# Side-chain changes in a minibinder for a Bacillales DUF86 protein

The site on this DUF86 domain-containing protein from Bacillales mixes greasy side chains, acidic groups and exposed loop backbone. A binder has to cover the nonpolar surface without leaving the polar groups beside it buried and unpaired. All structures and outcomes here are model predictions, and none was tested by experiment.

Target sequence: MYFVDRKAIEEKLSLLNEYLNFYKSKNEWTTFTDKLLLERIVHIIIESILDVGNAIIDGFIMRDPGSYEDIIAILLDEKVVSENNAGGLKNVITLRKMVVRDYTNVDHEELDRVFLTNIECLNNFSSSVQEYLKNELGHVTAFKPDEGM

Starting binder: SSERTVLRLKEALEEILENGEISEEAFFELYRLLKEMRKYAKSKEQEKMFKEMQQPFRAFLKKWLEKKEKENQ

Modelled complex:
């Protein structure tokens, strides 16, 4: 059982930023290869957000989420993310069903539209989390009660 | 009974918060129990207990982390 695995969180945020930077480097998603890349980018960024959110919620004993969107609501309530960014993160999370469950009928223009419309909340997510961890943990890095005992 | 166990946990947490001292082992046992109550609370009593303990425990957690940071300097 981990209290908060800060290293694991930072690894996921690093991956999110790498994928987001690649997304921002492309202007169009028209070829078959582009569409495969876009699906992978959208999926991994969403999973990273959800995994980081769950790690924070579990480690700091926040309320239990009832849905993926509720993860974002809890992060807002606890001020991990700003009100300005929470709405956009919820919009991005709704794309999960399309890329994971409805993968035979993906609307790539919709994936791109939602990411572009909400790009600022995606840009801000990593720093928002890192600032929260800094404020709540100070300089404590990783703490694994079961591993060290 | 489970109600007595929960009451004893609440009393122990309140006493520890007043005194500011707890062994590392006891702290992580309290932490584990609170995480279980968060996920598996099945009664109104357990849900109320979790809500009443959440904020004081998180305040204690912050103080405990600050203490651990000073010890590592």
């Amino acid at each position: 059982m981990y209290f908060v695995d800060r290293k694991a969180i930072e690894e996921k945020l690093s991956l999110l930023n790498e994928y987001l930077n690649f997304y921002k480097s492309k202007n169009e998603w028209t070829t078959f290869t582009d569409k495969l890349l876009l699906e992978r980018i959208v999926h991994i960024i969403i999973e990273s957000i959800l995994d980081v959110g769950n790690a924070i919620i579990d480690g700091f004993i926040m309320r239990d989420p009832g849905s993926y969107e509720d993860i974002i609501a809890i992060l807002l309530d606890e001020k991990v993310v700003s009100e300005n960014n929470a709405g956009g993160l919820k919009n991005v999370i709704t794309l999960r069903k399309m890329v994971v469950r409805d993968y035979t009928n993906v609307d790539h223009e919709e994936l791109d539209r939602v990411f572009l419309t909400n790009i600022e909340c995606l840009n801000n997510f990593s720093s928002s989390v890192q600032e929260y961890l800094k404020n709540e943990l100070g300089h404590v890095t990783a703490f694994k009660p079961d591993e060290g005992m | 009974s489970s109600e007595r166990t929960v009451l004893r946990l609440k009393e122990a947490l309140e006493e520890i918060l007043e005194n500011g001292e707890i062994s590392e082992e006891a702290f992580f046992e309290l932490y584990r129990l609170l995480k279980e109550m968060r996920k598996y609370a099945k009664s109104k009593e357990q849900e109320k207990m979790f809500k009443e303990m959440q904020q004081p425990f998180r305040a204690f957690l912050k103080k405990w982390l600050e203490k651990k940071e000073k010890e590592n300097q």

The 73-residue binder faced the target with helices 2 and 3. Each candidate was made from, and compared with, the best design so far, called the template.

## 1. Lys35→Val

Binder Lys35, on helix 2, formed a salt bridge with target Asp58 and packed against target Ile61. Predicted affinity was reduced after the change, and the template was kept. No reliable pose emerged; a short, uncharged valine probably could not replace lysine's reach to the carboxylate.

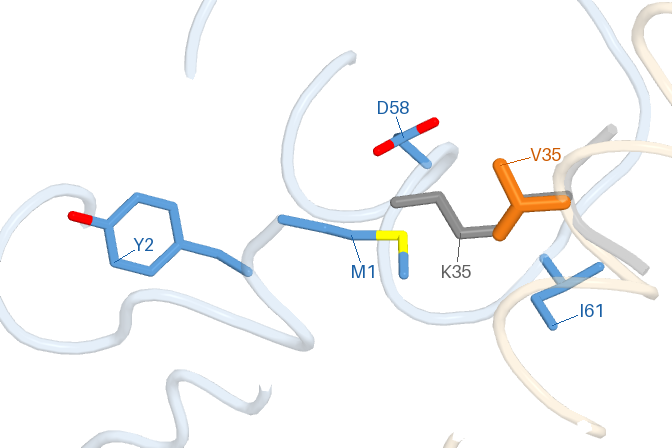
Lys35→Val overlaid on the earlier pose near target Asp58 and Ile61, with the old side chain gray, the new one orange and target residues blue. Each close-up shows one of several predicted models, with close polar atoms joined by dashes; the text counts only contacts that most of the models share.

## 2. Arg38→Glu and Lys39→Arg

On helix 2, Arg38 paired with target Asp58 and Asp64, lay against Ile61 and hydrogen-bonded to the Met62 backbone. Binder Lys39 also paired with target Asp58. Predicted binding deteriorated, so neither change was kept. The model could not place the candidate confidently. Glutamate facing aspartates would plausibly be repelled, although the changes were not separated.

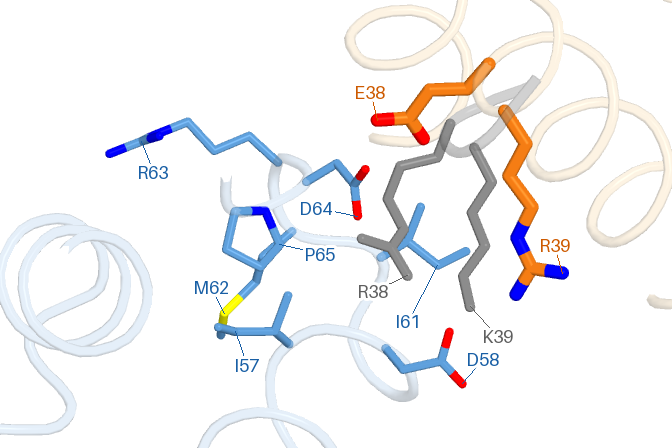
Arg38→Glu and Lys39→Arg overlaid on the earlier pose, near target Asp58, Ile61 and Asp64.

## 3. Arg38→Tyr

This time Arg38, the partner of target Asp58 and Asp64, was changed alone. Our model estimated that tyrosine diminished binding, and the template stood. The pose was again uncertain. Even a neutral replacement fared poorly, suggesting that the positive charge mattered.

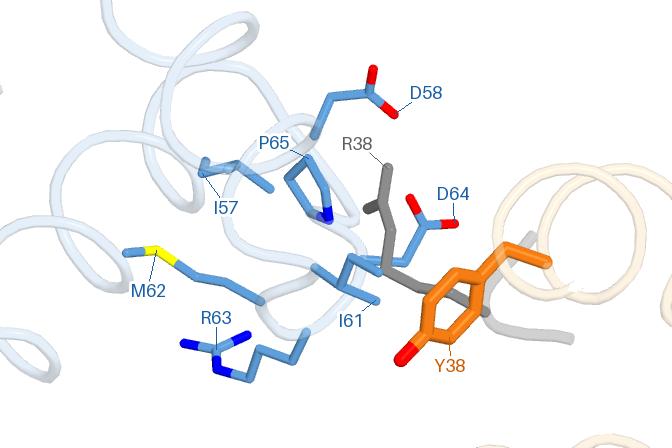
Arg38→Tyr near target Asp58, Met62 and Asp64.

## 4. Arg58→Val

Binder Arg58, on helix 3, made a salt bridge with target Glu78 and hydrogen bonds to target Tyr132 and the Phe60 backbone. Predicted affinity fell, and valine was dropped. No dependable pose was found, perhaps because those polar contacts were removed with nothing to compensate.

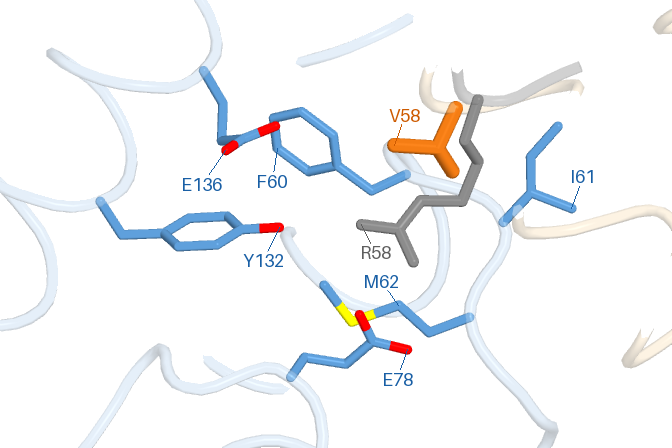
Arg58→Val overlaid on the earlier pose, near target Phe60, Glu78 and Tyr132.

## 5. Glu24→Asp and Lys62→Arg

Glu24, on helix 2, had no lasting target contact, while Lys62, on helix 3, only brushed target Asn135 and Glu136. Predicted binding improved, and this candidate became the template.

Asp24 stayed out of contact, but Arg62 formed a salt bridge with target Glu136. Binder Tyr31 lost its hydrogen bond to the target Phe3 backbone, and binder Lys39 its pairing with target Asp58. Arginine's long reach and broad charged group offer a plausible explanation for the gain, but neither change was tested alone.

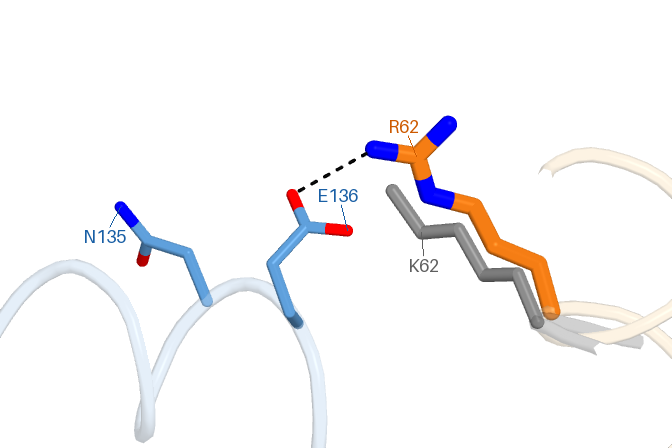
Lys62→Arg near target Asn135 and Glu136.

## 6. Phe28→Tyr

Phe28, on helix 2, grazed target Phe143 in the template. Our model estimated that tyrosine left binding about the same, so it was not adopted. Tyr28 packed against target Phe143 and Met149, but contact with this terminal stretch apparently added little.

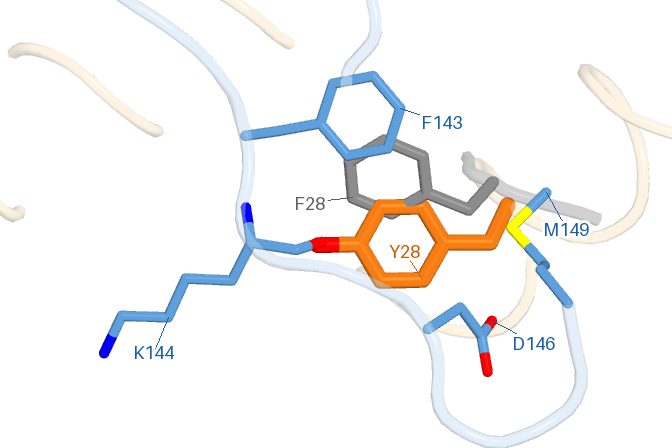
Phe28→Tyr near target Phe143 and Met149.

## 7. Arg58→Met and Trp64→Tyr

Arg58 engaged target Glu78 and Tyr132, whereas Trp64, further along helix 3, had no persistent partner. Predicted affinity was reduced, and both changes were discarded. Met58 only skimmed target Phe60 and Glu136, and Tyr64 rested on target Phe143. The new packing may not have repaid the lost polar contacts, though the blame could not be divided.

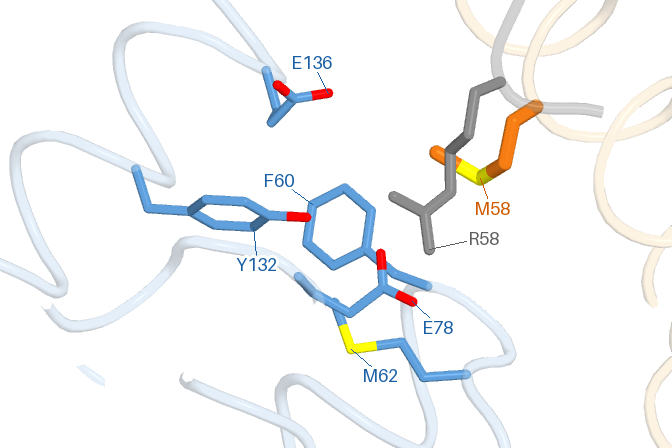
Arg58→Met near target Phe60, Glu78, Tyr132 and Glu136.

## 8. Lys35→Met and Arg38→Phe

Both old residues paired with target Asp58 and packed against Ile61. Arg38 also reached target Asp64, Arg63 and the backbone of Ile57 and Met62. Modelled binding deteriorated sharply, leaving the template in place. No trustworthy pose remained. As with the earlier changes at these positions, the likely cost was removing positive charge opposite the aspartates.

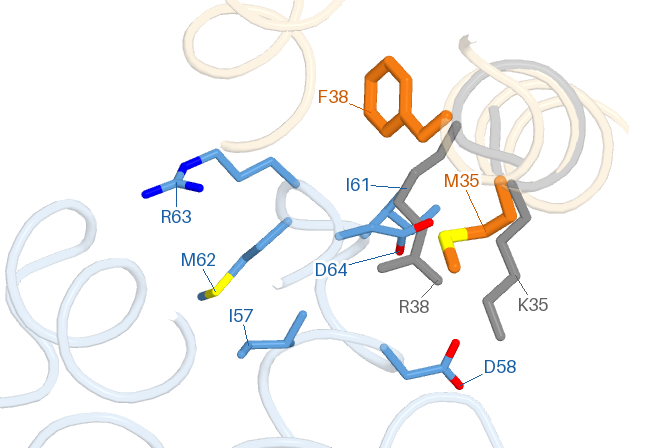
Lys35→Met and Arg38→Phe overlaid on the earlier pose, near target Asp58, Ile61 and Asp64.

## 9. Arg32→Asn and Gln54→His

Arg32, on helix 2, had no regular target contact by this stage. Gln54, on helix 3, hydrogen-bonded to the backbone of target Ile61. Our model estimated that the pair weakened binding, and it was set aside. The placement was uncertain. Disturbing the backbone bond was a possible cause, but this candidate could not establish it.

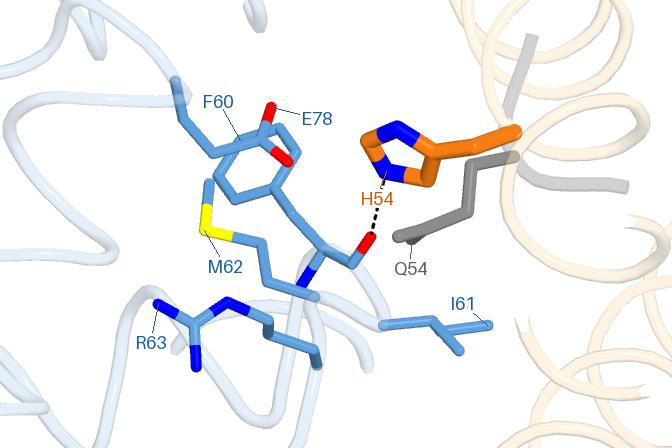
Gln54→His near target Phe60, Ile61 and Met62.

## 10. Leu65→Val

Leu65, on helix 3, packed against target Leu137 and Val140. Predicted affinity improved, and Val65 was carried forward.

Valine touched only target Leu137. However, binder Tyr31 regained its bond to the target Phe3 backbone, and binder Glu69 gained packing against target Gly138 and a hydrogen bond to the Val140 backbone. The smaller side chain may have let that loop settle against the helix.

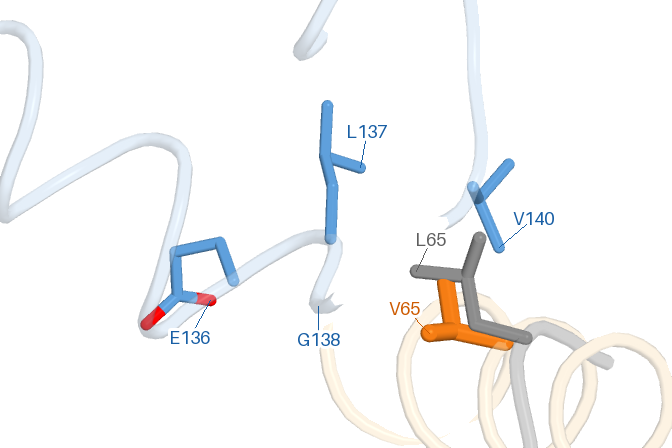
Leu65→Val near target Leu137, Gly138 and Val140.

## 11. Leu34→Trp

Leu34, on helix 2, lay against target Ile61. Predicted binding deteriorated with tryptophan, which was not retained. Trp34 still touched target Ile61, but binder Lys35 lost its salt bridge to target Asp58, and binder Glu69 its bond to the target Val140 backbone. The bulky ring probably nudged the binder out of position.

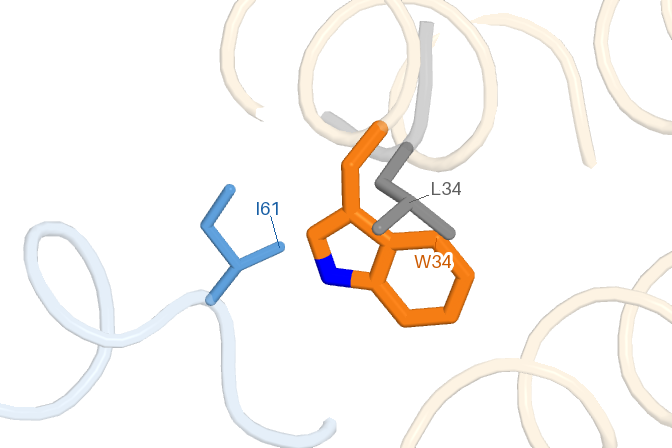
Leu34→Trp beside target Ile61.

## 12. Leu34→Met

The same leucine, packed against target Ile61, was next replaced by methionine. Our model estimated that this boosted binding, and the template took on Met34.

The contact with target Ile61 persisted. Binder Arg38 gained a hydrogen bond to the target Ile57 backbone and packing against Asp64, while binder Glu69 lost its contacts with target His139 and Val140. A flexible, unbranched chain may have fitted where tryptophan crowded, letting the nearby arginine seat better.

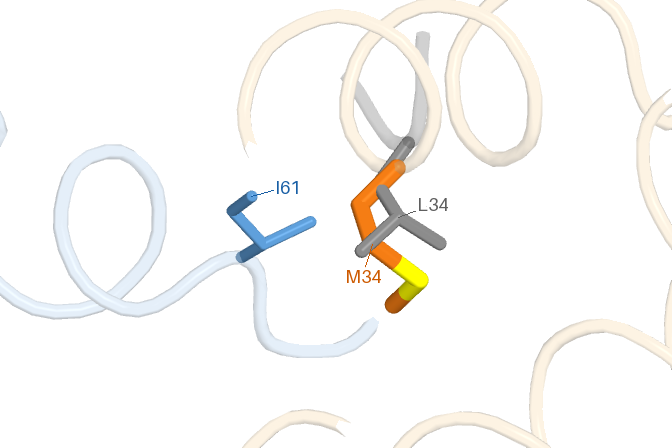
Leu34→Met beside target Ile61.

## 13. Phe28→Tyr

In the updated template, Phe28 made no consistent target contact. Predicted affinity was essentially unchanged with tyrosine, and phenylalanine stayed. Tyr28 again reached target Phe143, reinforcing the impression that this contact mattered little.

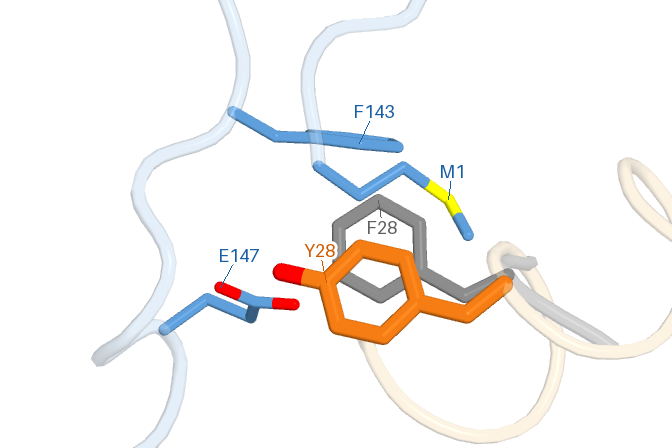
Phe28→Tyr near target Met1, Phe143 and Glu147.

## 14. Arg58→Met

Arg58, still bonded to target Glu78 and Tyr132, was now changed to methionine alone. Predicted binding deteriorated greatly, and the template was retained. Met58 packed against target Phe60 and Glu136, while binder Arg38 lost its packing against target Asp64. Nonpolar contact here appeared to be a poor exchange for the salt bridge and hydrogen bond.

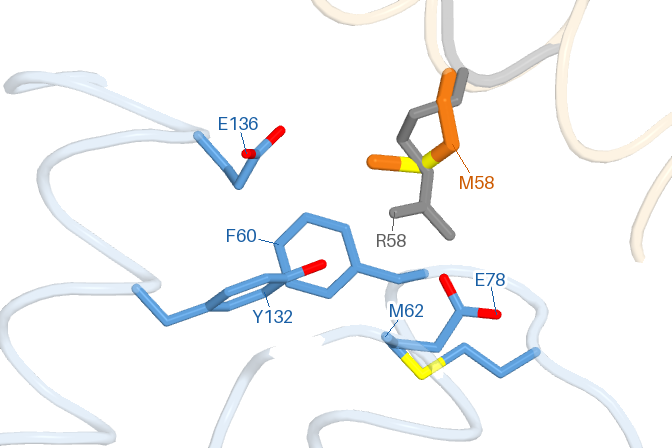
Arg58→Met near target Phe60, Glu78, Tyr132 and Glu136.

## 15. Phe50→Trp

Phe50, on helix 3, packed against target Ile61. Our model estimated that tryptophan diminished binding, so it was left behind. Trp50 touched target Ile61, Met62 and Arg63, and binder Glu69 recovered its contacts with target His139 and Val140. These added contacts did not explain the loss.

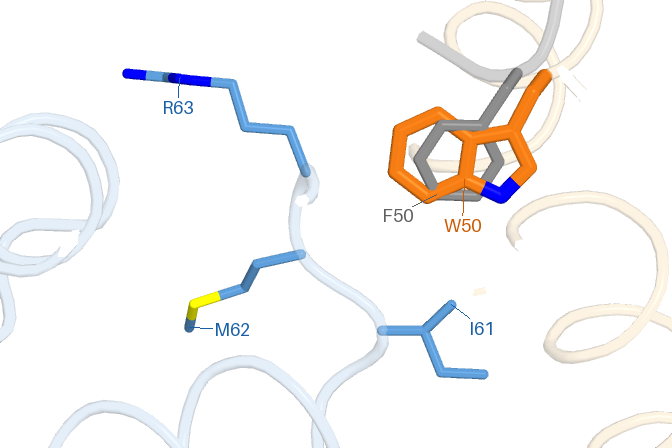
Phe50→Trp near target Ile61, Met62 and Arg63.

## 16. Arg58→His and Leu61→Trp

Arg58 held target Glu78 and Tyr132, and binder Leu61, a turn further along helix 3, packed against target Phe3 and Phe60. Predicted affinity improved, and both changes entered the template.

His58 made only glancing contact with target Phe60. Trp61 spread across target Phe3, Val4, Phe60 and Leu137 and hydrogen-bonded to the Glu136 backbone, while binder Glu69 regained contact with target His139. An indole offers both a broad nonpolar face and an NH donor, which may have outweighed the loss of arginine. Neither change was isolated, so the credit belonged to the pair.

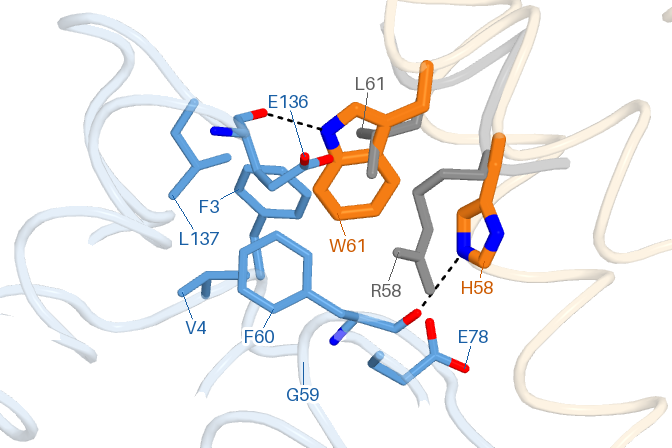
Arg58→His and Leu61→Trp near target Phe3, Val4, Phe60, Glu78, Glu136 and Leu137.

## 17. Gln54→His

Gln54, hydrogen-bonded to the backbone of target Ile61, was changed on its own. Modelled binding deteriorated markedly, and glutamine was kept. His54 bonded to the backbone of both target Phe60 and Ile61, so the contacts did not account for the drop. A rigid ring may suit this spot less well than a flexible amide.

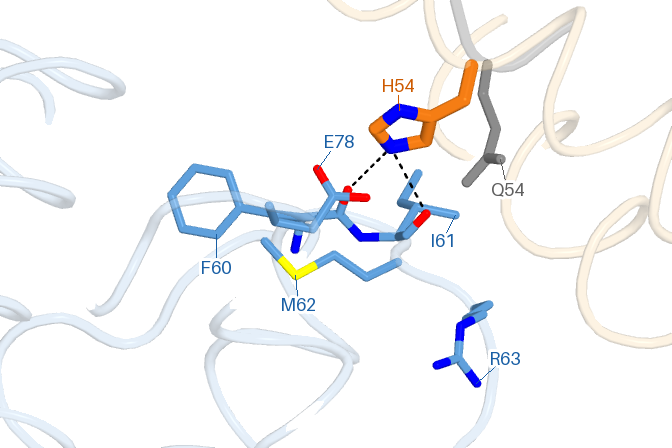
Gln54→His near target Phe60 and Ile61.

## The final design

Candidate 16 was the best overall, with a confidently modelled interface and far better predicted binding than the start. It carried Glu24→Asp, Leu34→Met, Arg58→His, Leu61→Trp, Lys62→Arg and Leu65→Val.

Final binder: SSERTVLRLKEALEEILENGEISDEAFFELYRLMKEMRKYAKSKEQEKMFKEMQQPFHAFWRKWVEKKEKENQ

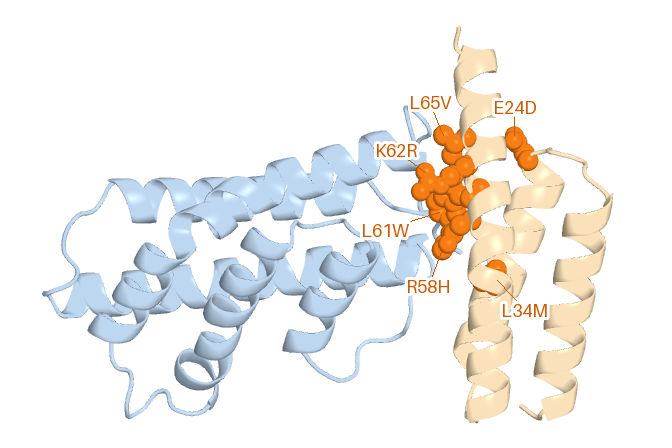
The final complex, with the target pale blue, the binder pale orange and side chains that differ from the start shown as orange spheres.

## What the predictions favored for this target

The predictions favored a close-fitting nonpolar collar around target Ile61, built from binder Tyr31, Met34, Phe50 and Phe57. Beside it, they favored long cationic side chains, Lys35 and Arg38, facing target Asp58 and Asp64, and the amide of Gln54 on the target Ile61 backbone.

Along helix 3, the preferred design placed a large aromatic residue, Trp61, over target Phe3, Val4, Phe60 and Leu137. It also set Arg62 against target Glu136 and the small Val65 against target Leu137. Trp61 and Arg62 each arrived with another change, so their individual worth remained an inference.

The predictions argued against neutral or acidic replacements at binder position 38, valine at 35, tryptophan at 34 or 50, and histidine at 54. Valine and methionine were disfavored at binder position 58, where arginine was successfully replaced only by histidine alongside Trp61. Extra contact with target Phe143 brought no evident predicted benefit.